The target is an AMP-binding enzyme C-terminal domain-containing protein from Bacillales: MAKQDEDGYVYIVGRKKEMIITGGENVYPQEIEFWLSEHEAIEEAAVIGLPDDLWGEAVTAFIVAKGILEQDELKEYCRKKLASYKIPKHFIYLEELPKTEVGKINKKELAATGIKQLKIKS

The starting design is a 73-residue minibinder: ESSSASAEFLREILSSNDPEEYVERYLRFLRRNYGVDVDNIEEVEKHLREYGVDEENLALFREVYLAWRRRRR

Co-folded model of the target and the binder:
């Protein structure tokens, strides 16, 4: 939502596509998604921010794995390249990622799924 | 402040031991995950600008991209 003062409306109106603000830090999902996609056990990955009482938004990864892939292994893999605030707070495993009619990952649907699974009050 | 996280990411790609191979993997990712027409440099650059990549890093990316394109032929 755009704000009315200096940090608000004028500066946020041009917010970059899909940018997550977590704990006051800017995070771009594509950086995390690309690093996750380099993992041999990941078929697909998508990253969004979900509402979080402490962080404003929590970085959340949705993973389609090719086999068994433990969450602790994923966190350690993320630590190899990503600053700590970029590491997903939540990993949600799905059998497939929802797609739009044109074949793109449907992040709106992922947000709804994540809110339900993480029991986020909205 | 960490306002150019996407820029740091691209600099890592461009400084790797084999930047053209790294760019190839990144372009496959863009096509698969974002539906970008990776044979159209203007579309790739549009995508990168939307994700916060500044013009300095776009210029560096363009050099490696063009080298990658030449080798594919």
């Amino acid at each position: 939502m755009a704000k009315q003062d200096e940090d608000g409306y004028v500066y946020i109106v041009g917010r970059k596509k899909e940018m997550i603000i977590t704990g006051g830090e800017n995070v771009y999902p594509q950086e995390i998604e690309f690093w996750l996609s380099e993992h041999e056990a990941i078929e697909e990955a998508a990253v969004i921010g979900l509402p979080d009482d402490l962080w404003g938004e929590a970085v959340t990864a949705f993973i389609v794995a090719k086999g068994i892939l433990e969450q602790d292994e994923l966190k350690e893999y993320c630590r190899k390249k990503l600053a700590s605030y970029k590491i997903p707070k939540h990993f949600i495993y799905l059998e497939e990622l929802p797609k739009t009619e044109v074949g793109k990952i449907n992040k709106k649907e992922l947000a709804a799924t994540g809110i339900k699974q993480l029991k986020i009050k909205s | 402040e960490s306002s150019s996280a996407s820029a740091e990411f691209l600099r890592e790609i461009l400084s790797s031991n084999d930047p053209e191979e790294y760019v190839e993997r990144y372009l496959r990712f863009l096509r698969r995950n974002y539906g970008v027409d990776v044979d159209n440099i203007e579309e790739v650059e549009k995508h990168l600008r939307e994700y916060g990549v500044d013009e300095e890093n776009l210029a560096l990316f363009r050099e490696v991209y063009l080298a990658w394109r030449r080798r594919r032929r």

The site centres on a target helix carrying Gln30, Glu33, Phe34 and Glu38. Binder Phe9, Tyr22, Tyr26 and Phe29 gather around the target's Phe34 ring, while binder Tyr26 and His47 hydrogen-bond to target Gln30. All structures and outcomes here are computational predictions, and none has been checked by experiment.

Round 1 combines F9D in helix 1 with N33V in helix 2, and predicted affinity is much lower. The binder can no longer be placed reliably. Aspartate would put a charge against target Phe34, and valine cannot make binder Asn33's side-chain hydrogen bond to the backbone of target Ala45, so either could be responsible.

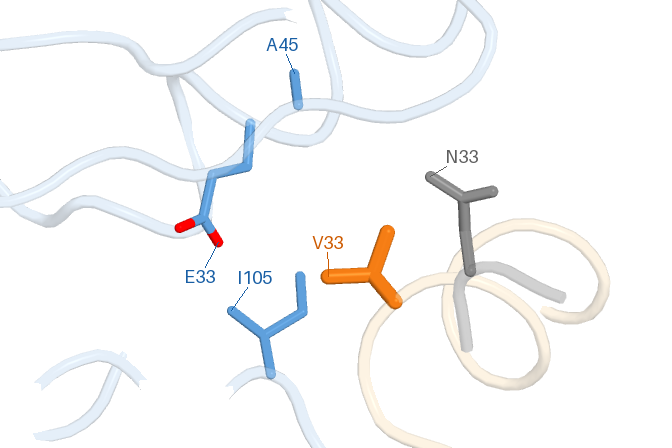
N33V, with the old side chain in gray, the new one in orange and target Glu33, Ala45 and Ile105 in blue. In every panel, a dashed line is a polar contact in that particular model; a bond that most other predictions lack is treated as absent in the text.

With A5E and F29Y in round 2, predicted affinity is lower. Binder position 5, in helix 1, only grazes the target either way. In helix 2, Tyr29 gains a hydrogen bond to target Glu33 but loses phenylalanine's packing against Gln30, possibly a poor trade. The starting design remains the template.

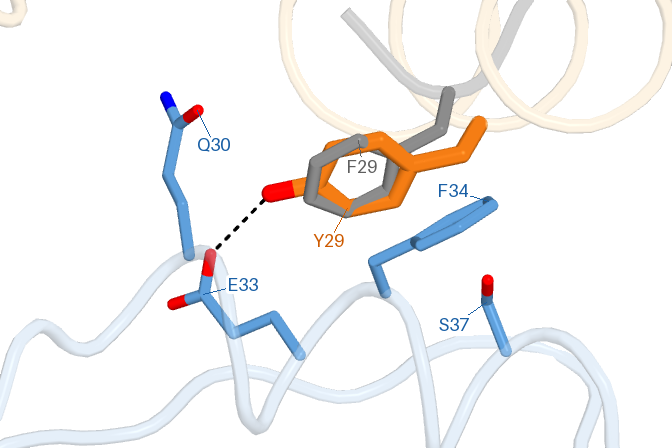
F29Y among target Gln30, Glu33, Phe34 and Ser37.

Round 3 pairs S6A with R25K, giving higher predicted affinity. In helix 1, Ala6 rests on target Tyr28, where serine had no lasting contact. In helix 2, Lys25 keeps arginine's salt bridge to target Glu38 and also lies against Phe34. The binder shifts, bringing its Phe9 onto target Tyr28 and its Tyr22 onto target Trp35. Binder Glu12 leaves its salt bridge with target Lys81, and binder Asn33 loses its bond to target Ala45. Neither mutation can be credited alone, and both enter the template.

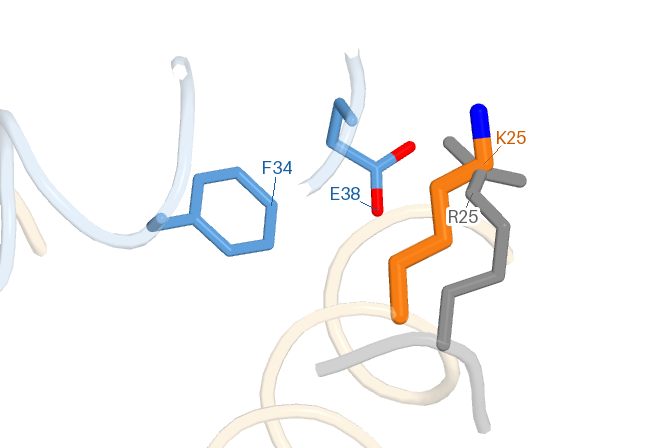
R25K beside target Phe34 and Glu38.

A5L and E50D in round 4 leave predicted affinity much lower. Leu5 touches target Asn26 and Tyr28 as alanine did, and position 50 in helix 3 stays marginal. However, binder Phe9 and Tyr26 lose their contacts with target Tyr28, perhaps because leucine crowds that corner.

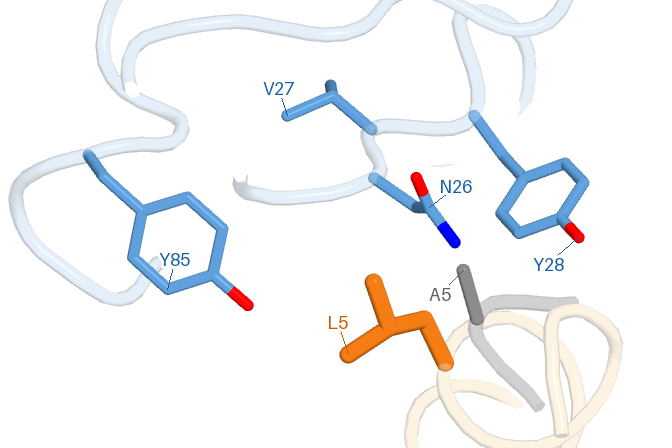
A5L with target Asn26, Val27, Tyr28 and Tyr85.

Predicted affinity is also much lower for round 5's A5E and R49K. Binder Glu5 swaps packing on target Asn26 and Tyr28 for a hydrogen bond to Tyr85, while position 49 in helix 3 hardly participates. Despite gains elsewhere, binder Phe9 and Tyr26 again lose hold of target Tyr28, which may be the greater cost.

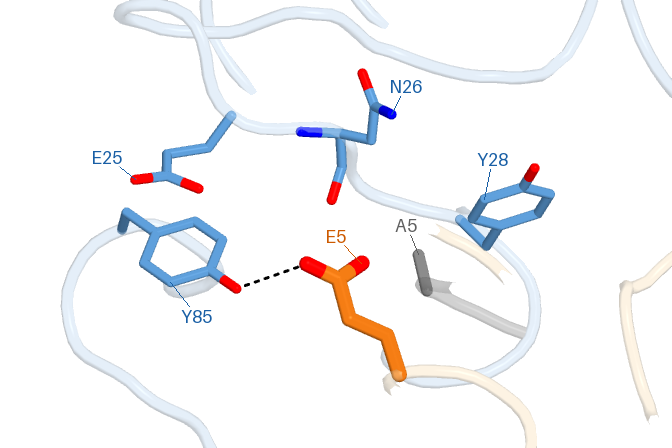
A5E near target Glu25, Asn26, Tyr28 and Tyr85.

Round 6 tries F9K with the loop mutation G52K, and predicted affinity is far lower, with no dependable complex. Binder Phe9 had been nestled among target Tyr28, Glu31 and Phe34, a largely aromatic patch that probably suits lysine poorly. Binder Lys52 could also repel target Lys16.

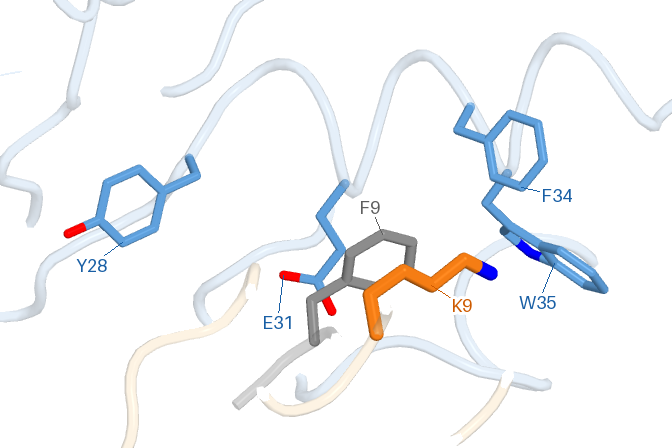
F9K with target Tyr28, Glu31, Phe34 and Trp35.

In round 7, A6I and F29H give much lower predicted affinity. The docking is too uncertain to read. Isoleucine may be too bulky where alanine met target Tyr28, or histidine too polar where phenylalanine covered target Phe34.

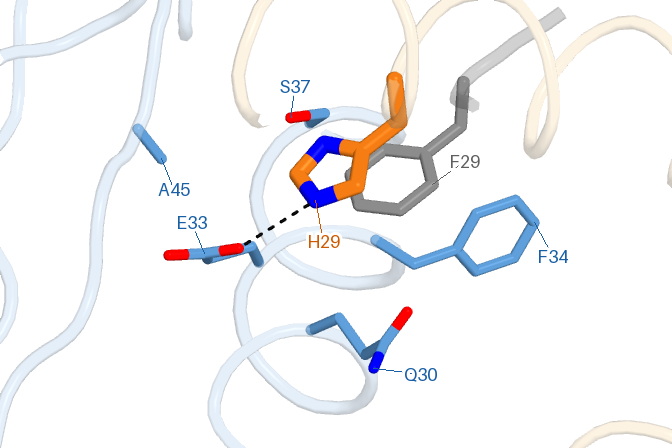
F29H among target Gln30, Glu33, Phe34, Ser37 and Ala45.

A5P alone, in round 8, leaves predicted affinity about the same. Proline keeps alanine's contacts with target Asn26 and Tyr28 and adds Val27. Its compact ring is probably tolerated because it sits so early in helix 1. The template keeps Ala5.

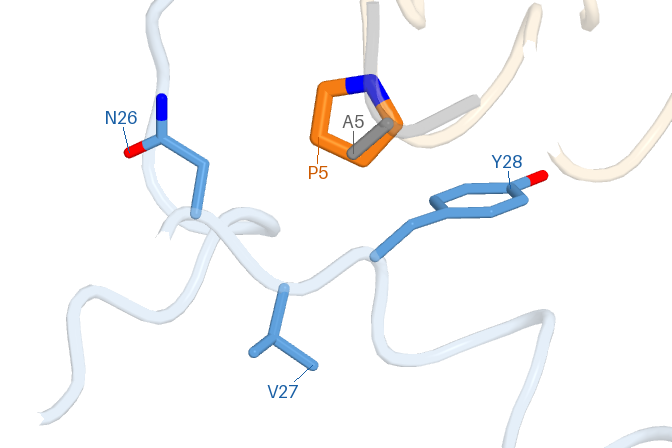
A5P beside target Asn26, Val27 and Tyr28.

Round 9 makes K25Y and Y34R, both in helix 2, and predicted affinity is much lower. No convincing arrangement emerges. Tyrosine cannot supply binder Lys25's salt bridge to target Glu38, and arginine replaces a ring that lay on target Gln30 and hydrogen-bonded to Glu33.

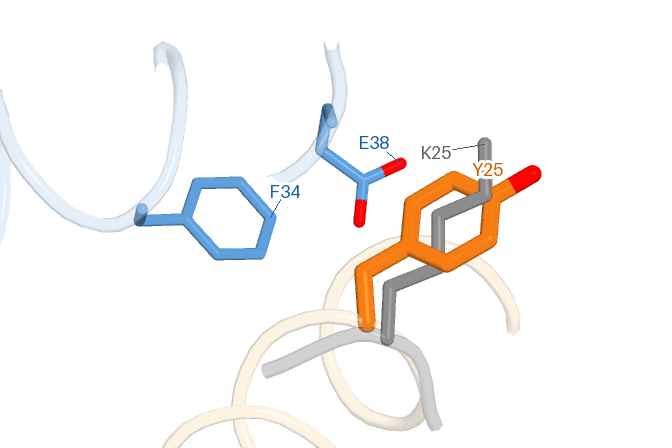
K25Y overlaid on the earlier design's pose, with target Phe34 and Glu38.

Y26L and H47N follow in round 10, with far lower predicted affinity and no settled binding mode. Binder Tyr26 in helix 2 had covered target Phe34 while hydrogen-bonding to Tyr28 and Gln30. Leucine cannot make those bonds, and asparagine in helix 3 may not reach target Gln30 as histidine did.

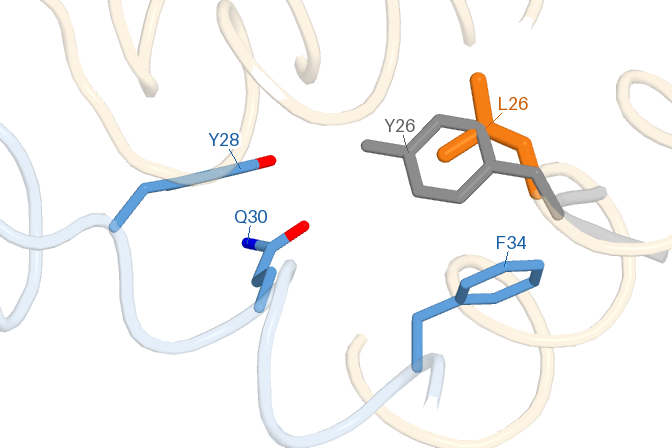
Y26L overlaid on the earlier design's pose, with target Tyr28, Gln30 and Phe34.

Round 11 tests Y34M alone, and predicted affinity is much lower. The binder's placement becomes uncertain. Methionine offers neither a flat ring for target Gln30 nor a hydrogen-bond donor for target Glu33, which suggests that hydrophobic bulk is not enough here.

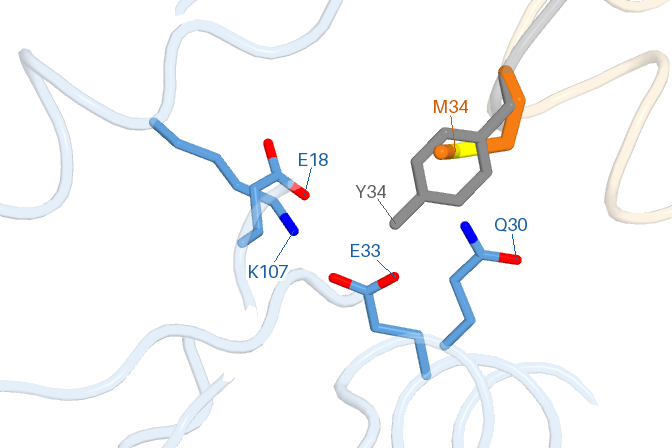
Y34M overlaid on the earlier design's pose, with target Glu18, Gln30, Glu33 and Lys107.

For E12P with G52K in round 12, predicted affinity is far lower. Proline removes the binder's negative charge near target Glu31 but may distort helix 1, while binder Lys52 presses against the like-charged target Lys16. The binder moves, giving up contacts with target Tyr28 and Trp35.

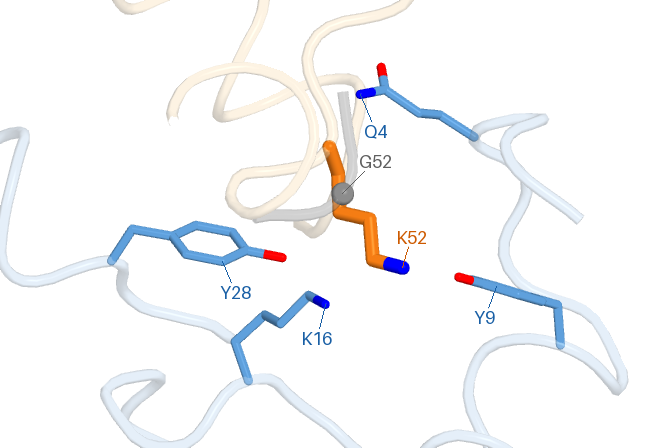
G52K with target Gln4, Tyr9, Lys16 and Tyr28.

Round 13 makes F29L alone, and predicted affinity is much higher. Leucine touches the same target residues as phenylalanine: Gln30, Glu33 and Phe34. The gains appear around it, as binder Ile13 reaches target Phe34, binder Arg32 hydrogen-bonds to target Ser37, and binder Asn33 regains the backbone of target Ala45. Binder Tyr51 does come off target Gln30. A smaller side chain that is still nonpolar plausibly lets the helices seat better, consistent with the poorer tyrosine and histidine variants. Leu29 joins the template.

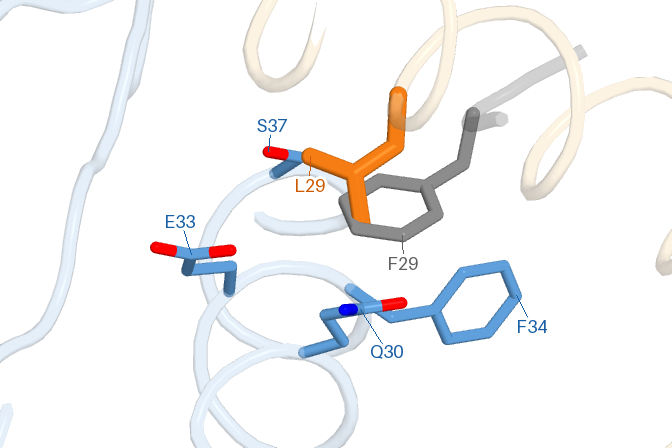
F29L among target Gln30, Glu33, Phe34 and Ser37.

A6R in round 14 sends predicted affinity much lower. Arginine keeps the packing on target Tyr28 and even hydrogen-bonds to it, but binder Phe9 and Tyr26 lose their own contacts with that residue. A long side chain here seems to displace more useful interactions.

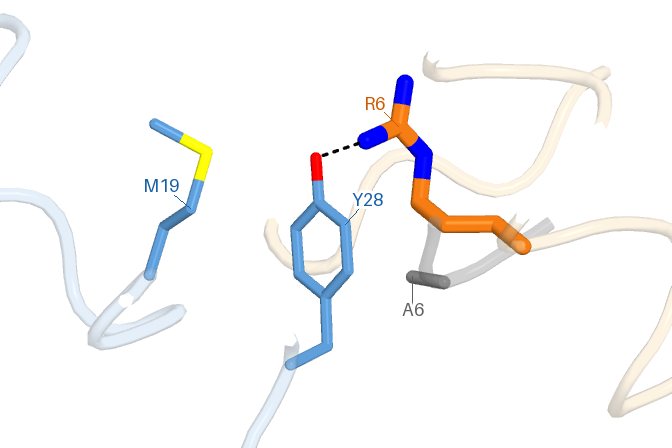
A6R beside target Met19 and Tyr28.

Round 15's F9L also gives much lower predicted affinity. Leucine reaches target Phe34 and Trp35 but not Tyr28 or Glu31, and binder Ala6 and Tyr26 let go of target Tyr28 too. The substitution that helped at position 29 hurts here, probably because spanning this patch takes a full ring.

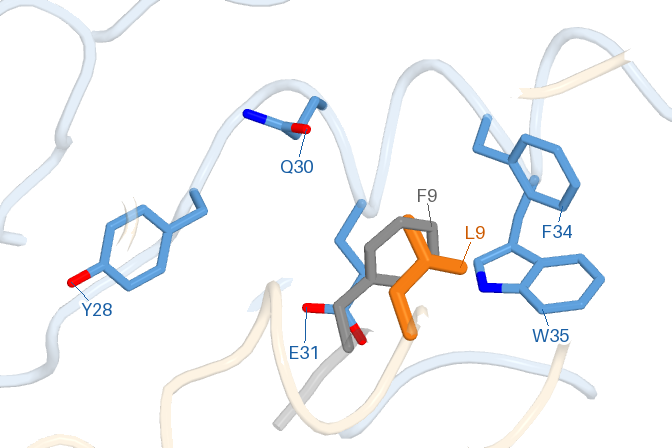
F9L with target Tyr28, Gln30, Glu31, Phe34 and Trp35.

Y22M and E45L in round 16 leave predicted affinity essentially unchanged. In helix 2, methionine covers target Phe34 and Trp35 as tyrosine did, so the hydroxyl appears dispensable. Position 45 in helix 3 has no persistent target contact in either form. Neither mutation is kept.

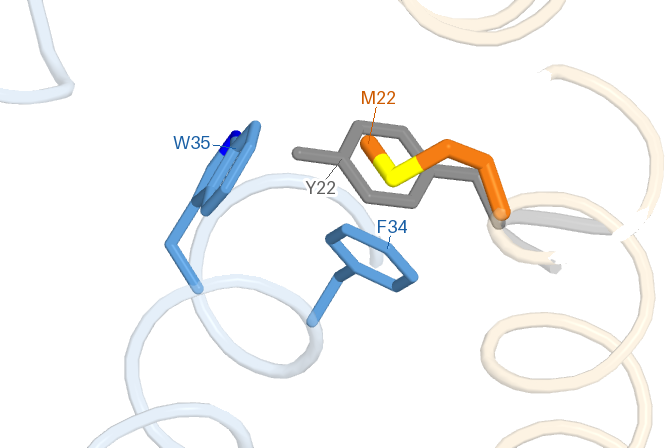
Y22M against target Phe34 and Trp35.

Round 17 pairs K25Y with L48V, and predicted affinity is lower. Binder Tyr25 still lies against target Phe34 and Glu38, but the salt bridge is gone. That is a plausible cause, although valine in helix 3 also loses leucine's faint touch on target Tyr28.

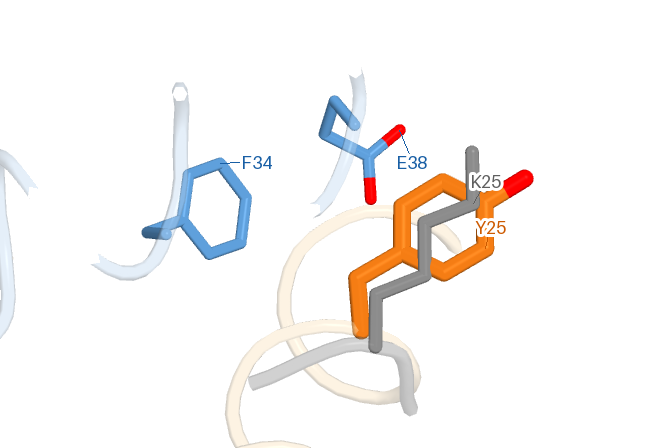
K25Y beside target Phe34 and Glu38.

With Y34R alone in round 18, predicted affinity is lower. The template's Tyr34 hydrogen-bonds to both Glu33 and Lys107 of the target. Arginine forms salt bridges to target Glu18 and Glu33 but puts positive charge near Lys107, and binder Leu29 and His47 stop packing against target Gln30. A neutral hydroxyl seems to suit this mix of charges better.

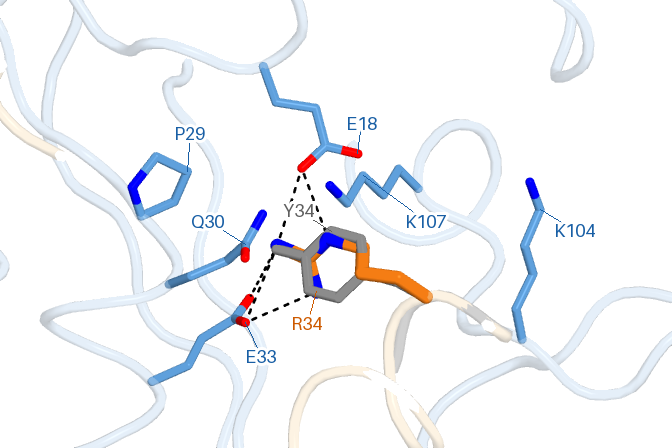
Y34R among target Glu18, Gln30, Glu33, Lys104 and Lys107.

Round 19 combines A5P and E12S, and predicted affinity holds about level. Proline settles against target Asn26, which alanine only brushed, and serine removes the like charge near target Glu31. Binder Tyr51 gains a hydrogen bond to target Glu18, while binder Glu50 loses packing on target Lys17. These changes may be minor or may cancel, and the template stays as it is.

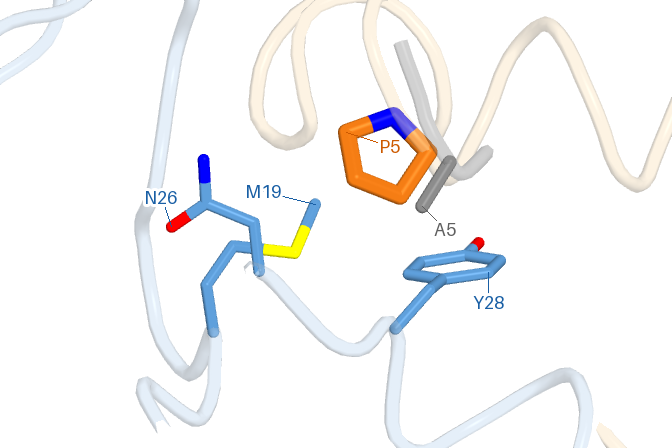
A5P with target Met19, Asn26 and Tyr28.

The best design carries S6A, R25K and F29L, with a confidently modelled interface and much higher predicted affinity than the start: ESSSAAAEFLREILSSNDPEEYVEKYLRLLRRNYGVDVDNIEEVEKHLREYGVDEENLALFREVYLAWRRRRR

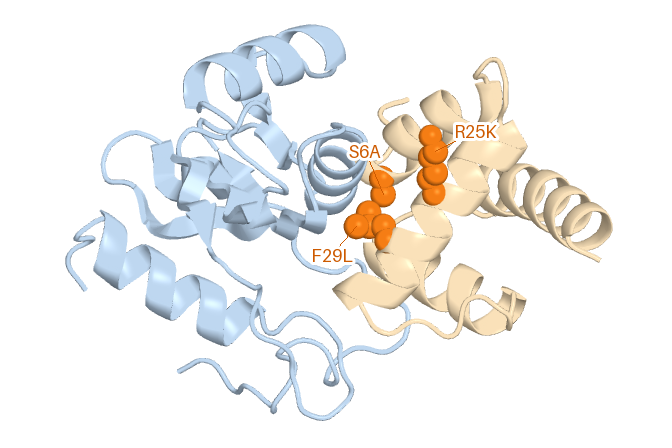
The whole final complex, with the target in pale blue, the binder in pale orange and side chains that differ from the start as orange spheres.

The predictions favor a binder that wraps target Phe34 in nonpolar side chains while staying in contact with target Tyr28. On the binder, that means a ring at position 9, leucine at 29, and compact residues at 5 and 6. Ile13 and Tyr22 complete the patch, and methionine appears acceptable at 22.

Around that core, the favored binder residues are Tyr26 and His47 for hydrogen bonds to target Gln30, Tyr34 between target Glu33 and Lys107, Lys25 opposite target Glu38, and Asn33 against the target backbone. Of these, only Tyr34 is tested by single mutations, so the others are less certain. The predictions argue against charge at binder position 9, polar rings at 29 and long side chains at 5 or 6, even when these offer a new hydrogen bond.